# Substitutions in a minibinder against an Ascomycota glutathione peroxidase

Target, glutathione peroxidase: MSFYNLKPTLNNQAYDFNILRNKVVLIVNVASKCGFTSQYSNLEKLYQKYKDSGFEILAFPCNQFGNQEPGTNEEIIEFCSRKYNVTFLIFDKIEVNGDNADPVYVFLKNQKKGLLNISRIKWNFEKFLINKTGEVVNRYSSFTKPENIACDIEKLLI

Starting minibinder, 83 residues: MKEKIKKMDALLYKLAQKGQLSNEEYGNMAQLALELAKEYAEMDKKQYKEPIDVAEFVLEQLKPRDMELYKKYSKKYNEVINQ

Predicted complex (target, then binder):
């Protein structure tokens, strides 16, 4: 399975990951009612700093952690735009664990184990870093602040 | 180390299911995180920063909820990061 064969849904349409070739990508599962929602601001700062150098952030809303993302896709996008001025891509809400996990997260979890060497997504705002050839090179826990990923992003953009 | 990892995973699973932990459970989580950070640092493991990130998160949760536990684990946290 190749990273570039994935086609998750954005605004009810398949988004073909082939468009991400030669880009560094950060994939994050998010929730609007989580104690980590301040990370939206710092993720936006990362995106603004590196977007013109070939960096993308793909956010996947998920309600599996404490029911902290119950809203519709439209409500989620409005919250992110209104409160945090998010400009990176916010995909349609998905599941990241269990039998109905989105193929993106089935792929990601198979490539990198997370905190404590456990494969399942444990909380909101886990991050996966993908290099320009579609390889998952790092996974960061919910507890890793976005600004601490900047050095890894820069190394991959060179 | 394996027993502490199992206990930490159980707390993480409960946090994911319920959205929050009790103040006592956050305290237990902080204690486990700081102990794991020390053990990873002694073993020269590159992963020692992950438990530190967990401890910082728990301190952020405790500060508005339980100042006594916040002060207790802030002191322990500072001892760990200044070693």
């Amino acid at each position: 399975m190749s990273f570039y064969n994935l086609k998750p849904t954005l605004n009810n349409q398949a988004y073909d990951f082939n468009i991400l070739r030669n880009k560094v990508v950060l994939i994050v599962n998010v929730a609007s009612k989580c104690g980590f929602t301040s990370q939206y601001s710092n993720l936006e700062k990362l995106y603004q700093k590196y977007k013109d150098s070939g960096f993308e952030i793909l956010a996947f809303p998920c309600n599996q952690f404490g029911n902290q993302e119950p809203g519709t896709n439209e409500e989620i996008i409005e919250f992110c735009s209104r409160k945090y001025n998010v400009t990176f891509l916010i995909f349609d809400k998905i599941e990241v664990n269990g039998d109905n996990a989105d193929p993106v997260y089935v792929f990601l979890k198979n490539q990198k184990k997370g905190l404590l060497n456990i494969s399942r997504i444990k909380w909101n705002f886990e991050k996966f870093l993908i290099n320009k050839t579609g390889e998952v090179v790092n996974r960061y826990s919910s507890f890793t602040k976005p600004e601490n990923i900047a050095c890894d992003i820069e190394k991959l953009l060179i | 180390m394996k027993e502490k990892i199992k206990k930490m995973d159980a707390l993480l699973y409960k946090l994911a299911q319920k959205g929050q932990l009790s103040n006592e459970e956050y305290g237990n989580m902080a204690q486990l995180a700081l102990e794991l950070a020390k053990e990873y640092a002694e073993m020269d493991k590159k992963q020692y920063k992950e438990p530190i990130d967990v401890a910082e998160f728990v301190l952020e949760q405790l500060k508005p909820r339980d100042m006594e536990l916040y002060k207790k684990y802030s002191k322990k946290y500072n001892e760990v990061i200044n070693q």

The binder's helices 1 and 3 lay against target loops that presented a hydrophobic surface (F36, F65, L115, L116, I118, W123 and F143) alongside polar R120, T144 and K145. All structures and binding effects were computed, not measured.

Each candidate was made from, and compared with, the current lead, initially the starting design. Residues below belong to the binder unless marked as the target's.

## E60Y

E60, in helix 3, formed a salt bridge with target K145. Tyrosine left predicted binding about the same and was not kept. Y60 made no steady contact, L12 and D53 lost interactions with target F143 and T144 respectively, and D9 gained a backbone hydrogen bond to target R120. The salt bridge therefore appeared dispensable.

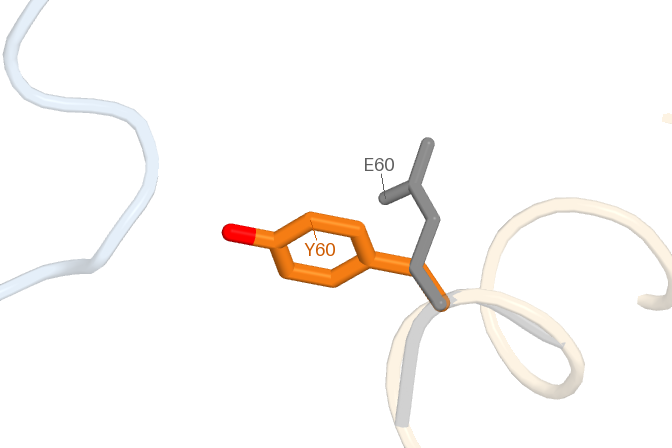
E60Y with the old binder laid onto the new pose, the old side chain gray and the new orange; target residues, blue in close-ups, are too distant to be drawn. Throughout, dashed lines are the polar contacts of just the one model drawn; the text counts only contacts that most of the models share.

## L12D + L15W + F57V

In helix 1, L12 rested on target F143 and L15 grazed target W123, while F57 in helix 3 met target F36 and F143. The candidate was predicted to bind more weakly. It had no reliable pose, but a charge on this nonpolar surface, crowding by tryptophan or lost aromatic packing could each have contributed.

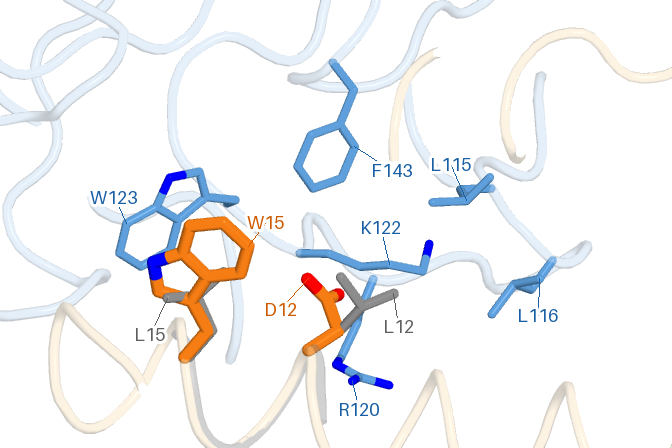
L12D and L15W laid onto the earlier pose, with target L115, L116, W123 and F143.

## L15P

L15 made only glancing contact with target W123. Proline here was computed to be unfavorable. The binder could not be placed with confidence; with so little contact to lose, distortion of helix 1 was a plausible cause.

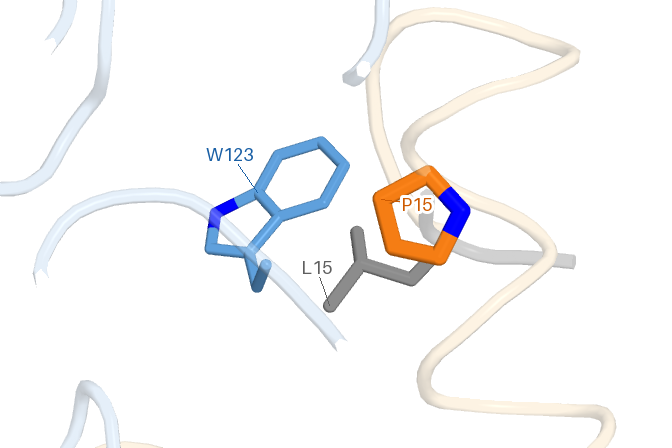
L15P beside target W123.

## I5F + L12P + L15S

Along helix 1, I5 lay against target L116, L12 against target F143, and L15 at the edge of target W123. Together the substitutions were expected to hurt. No dependable pose emerged. A mid-helix proline was a likely culprit, although its effect was not isolated.

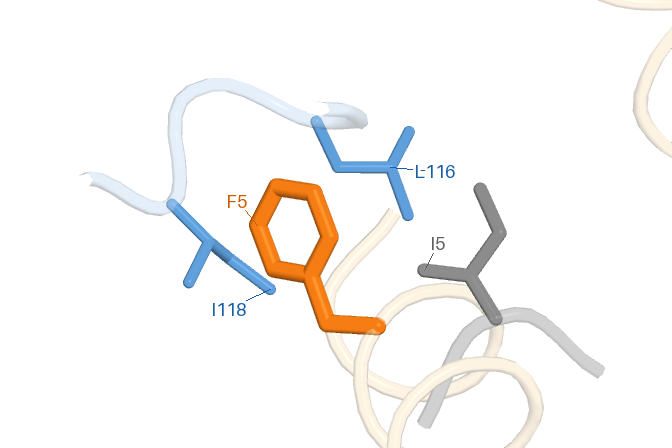
I5F with target L116 and I118.

## V54D

V54, in helix 3, nestled against target L115 and F143. With aspartate, the binder was predicted to bind more weakly. Its placement was uncertain, but burying a carboxylate against these residues would probably strip away its water without supplying a polar partner.

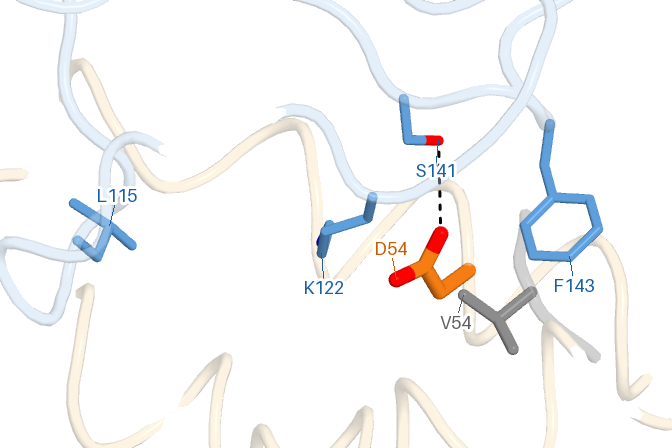
V54D with target L115, K122, S141 and F143.

## A16K + D53L + E56K

A16, in helix 1, touched target F65 and W123 and shared a backbone hydrogen bond with target G66. In helix 3, D53 contacted target F143 and hydrogen-bonded to target T144, while E56 had no steady partner. The combination was computed to be unfavorable, and its contacts were unresolved. Lysine may have fitted poorly at position 16, or the D53 hydrogen bond may have been missed.

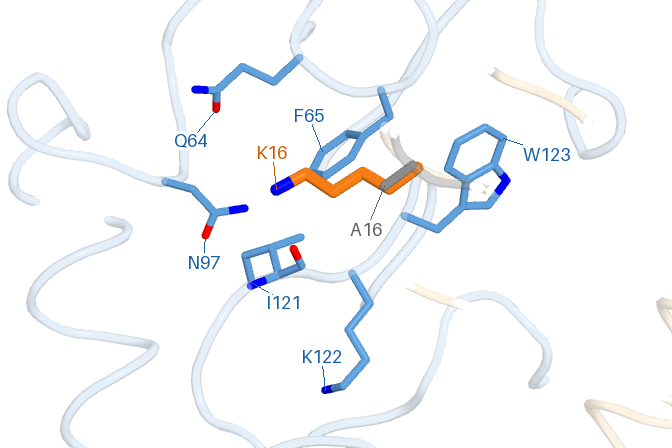
A16K laid onto the earlier pose, with target F65, K122 and W123.

## Q17D + E50Q + V54F

Q17 in helix 1 brushed target G66; in helix 3, E50 leaned on target L115, and V54 on target L115 and F143. This set was expected to hurt. No clear binding mode was found. Phenylalanine might have been too bulky at position 54, though the two charge changes could also have mattered.

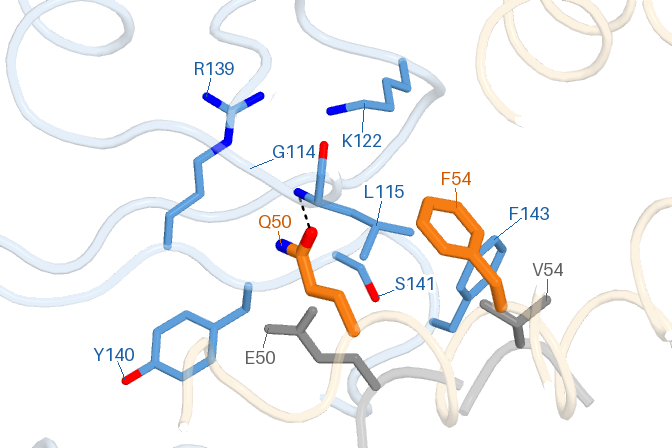
E50Q and V54F with target L115, S141 and F143.

## S22T

S22 sat in a loop without steady target contact. Threonine was computed to be roughly neutral and was not adopted. It did not engage the target either, which probably explained the result.

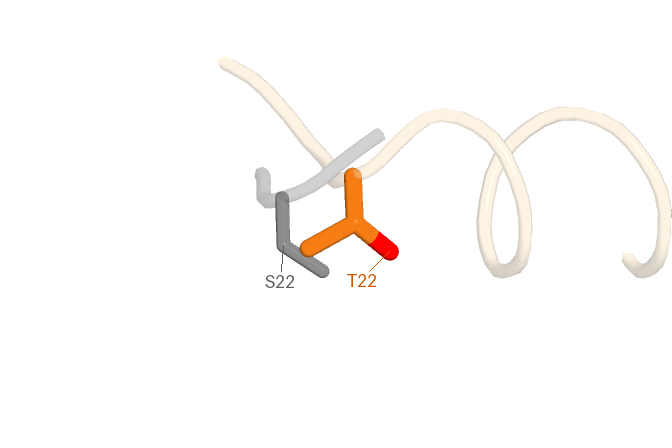
S22T, with no target residue near enough to draw.

## L12I + A16D + V54E

All three original residues met hydrophobic partners: target F143 for L12, target F65 and W123 for A16, and target L115 and F143 for V54. Weaker binding was predicted, without a trustworthy pose. The two new carboxylates seemed likelier causes than the conservative isoleucine, in keeping with V54D.

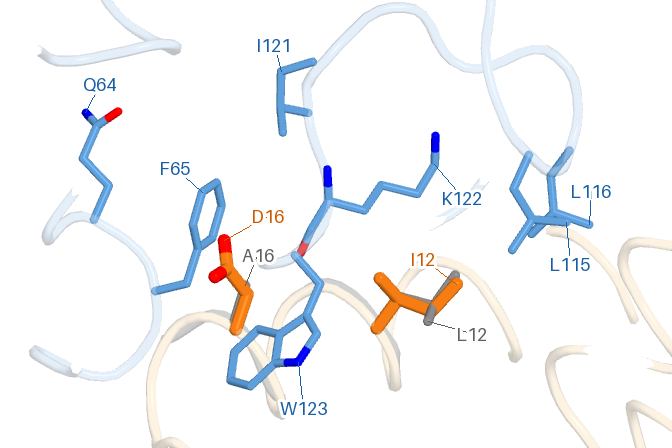
A16D and L12I laid onto the earlier pose, with target F65, L115, L116 and W123.

## G19R + E56D + F57A

Loop residue G19 skimmed target G66, Q68 and W123, E56 lacked a steady contact, and F57 lay against target F36 and F143. The substitutions were computed to be unfavorable. The pose was indeterminate, but removing the F57 ring or crowding the loop with arginine could have been responsible.

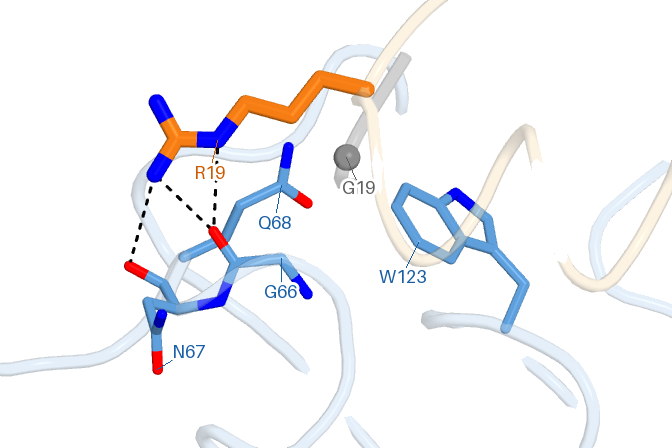
G19R with target G66, N67, Q68 and W123.

## E56D

E56, which had no lasting target partner, was next shortened alone. Predicted binding was essentially unchanged, and the current lead stood. D56 also made no steady contact, suggesting that the preceding loss came from G19R, F57A or both.

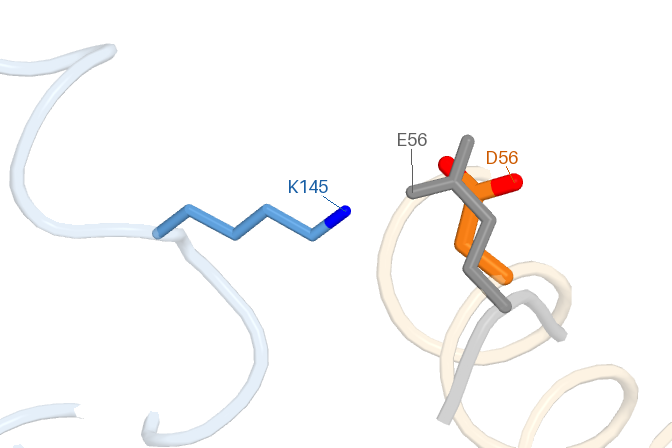
E56D near target K145.

## V54L

V54 contacted target L115 and F143. Leucine was expected neither to help nor to hurt, so valine stayed. L54 kept only the contact with target F143. Set against V54D, this suggested that aliphatic character mattered more than exact shape.

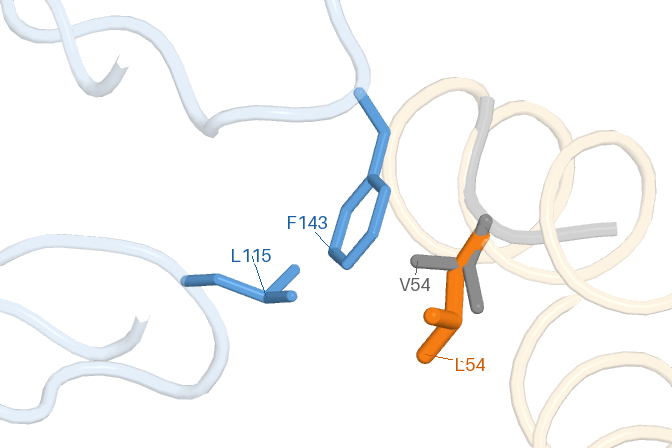
V54L with target L115 and F143.

## F57M

The F57 ring sat against target F36 and F143. The methionine candidate was predicted to bind more weakly. Its contacts could not be assigned, but a flexible hydrophobic chain apparently could not replace a flat ring among aromatic neighbors.

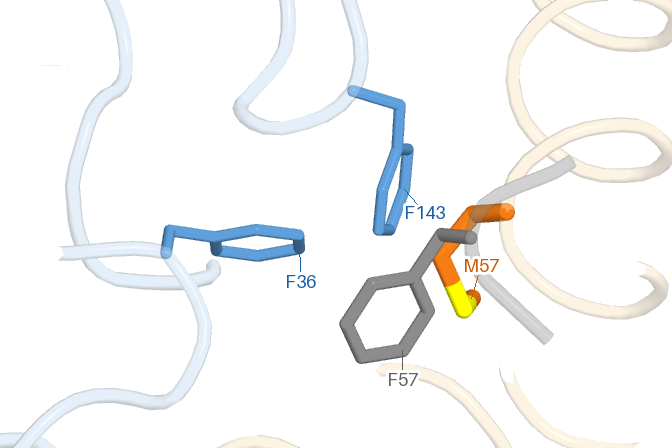
F57M with target F36 and F143.

## A16P

A16 rested on target F65 and W123, its backbone hydrogen-bonded to that of target G66. With proline, the candidate was predicted to bind far more tightly and became the current lead. P16 kept both aromatic contacts but not the hydrogen bond. Elsewhere, L12 gained packing against target L115 and L116, and F57 against target W123.

Proline's compact, nonpolar ring suits aromatic faces, and its rigidity may have seated the binder more snugly. Position 16 also lay nearer the end of helix 1 than positions 12 and 15, perhaps making proline easier to accommodate.

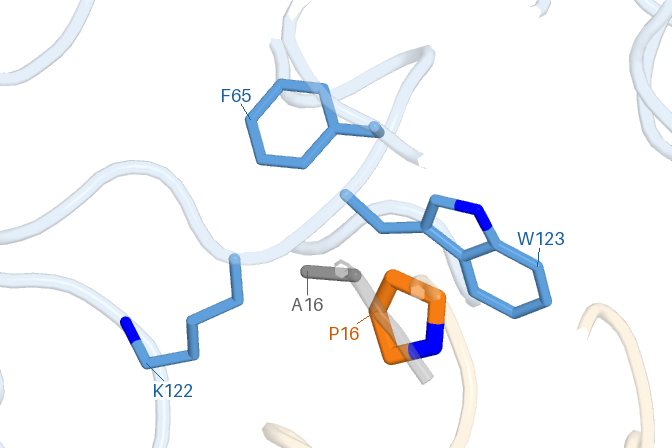
A16P with target F65, K122 and W123.

## M67E

M67, in helix 4 of the current lead carrying A16P, had no steady target contact. Glutamate made little predicted difference and was not retained. E67 likewise found no partner, consistent with a position outside the interface.

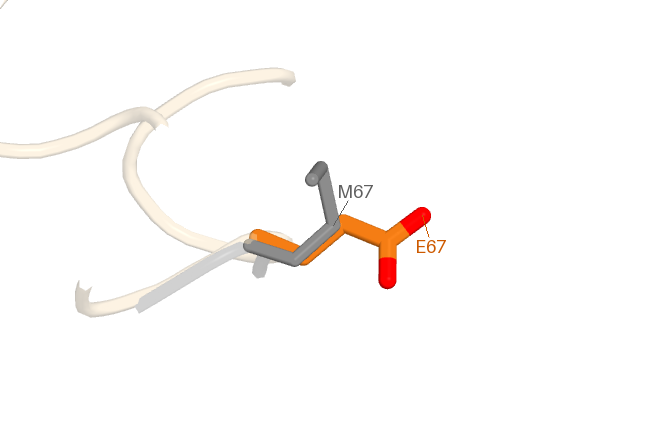
M67E, with no target residue within drawing range.

## L12R + Y40F + E60W

L12 now touched target L115, L116 and F143. Y40 in helix 2 grazed target L116, and E60 paired with target K145. These substitutions were expected to hurt severely. No credible pose was obtained. Arginine in a hydrophobic cluster seemed the likeliest cause, especially as position 60 had earlier tolerated tyrosine, but the effects were not separated.

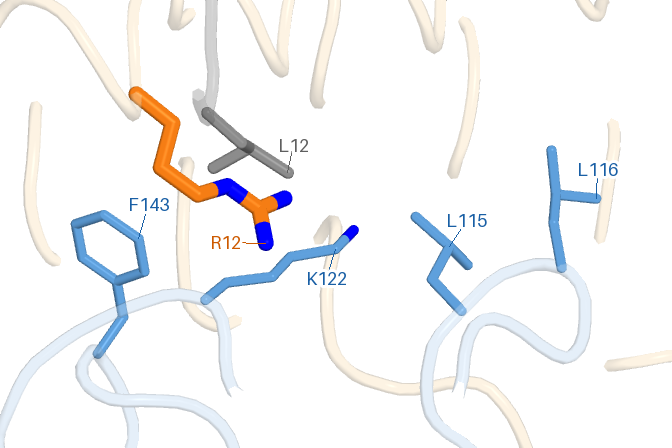
L12R with target L115, L116, K122 and F143.

## M29F + P51T + M67K

M29 in helix 2 lightly touched target F143, P51 in helix 3 just reached target L115, and M67 had no steady partner. The combination was computed to be strongly favorable and became the current lead.

F29 packed against target F143, T51 brushed target L115 and L116, and K67 remained unengaged. K46 and Q47 gained hydrogen bonds to the backbones of target R139 and G114 respectively, and Q47 also settled against target L115. Packing was lost between L12 and target L116, and between E50 and target L115.

The new ring may have extended the aromatic cluster, while replacing proline may have let the early part of helix 3 approach the target. No single substitution could be credited.

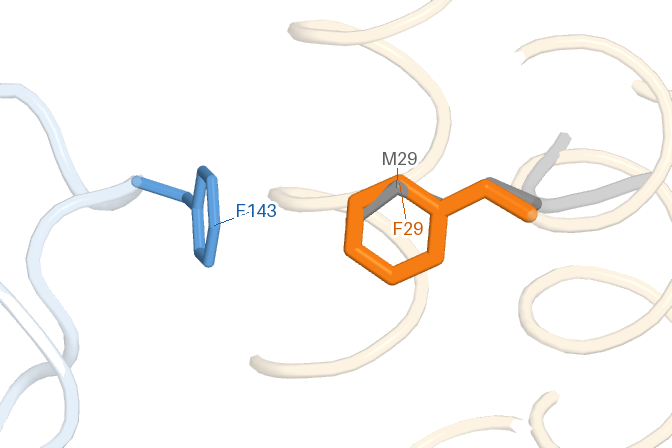
M29F beside target F143.

## A16P + M29F + P51T + M67K

The best design overall carried these four substitutions and was predicted, with a confidently modelled interface, to bind far more tightly than the start.

Final sequence: MKEKIKKMDALLYKLPQKGQLSNEEYGNFAQLALELAKEYAEMDKKQYKETIDVAEFVLEQLKPRDKELYKKYSKKYNEVINQ

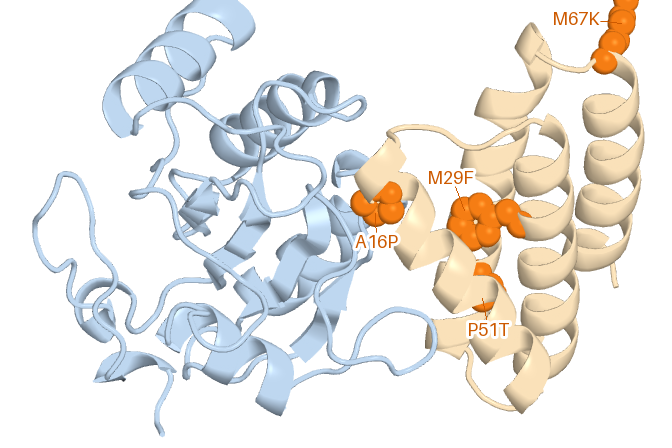
The final complex, with the target pale blue, the binder pale orange and side chains that differ from the start as orange spheres.

The predictions favored a binder that surrounded target F143 with hydrophobic side chains (L12, L15, F29, V54 and F57), while I5 and M8 covered target L116. Single substitutions gave the firmest guidance: proline at 16 against target F65 and W123, an aromatic ring at 57, and valine or leucine at 54. Support for leucine at 12, phenylalanine at 29 and threonine at 51 came only from combinations.

Polar contacts bordered this core in the final model. D9 and Y13 engaged target R120, K46 and Q47 bonded to the target backbone, and E50 and D53 bonded to target T144, although none was tested alone. Positions 22, 56, 60 and 67 tolerated the single substitutions tried. The predictions argued against proline at 15, aspartate at 54 and loss of the ring at 57, and, less directly, against charged side chains at 12 and 16.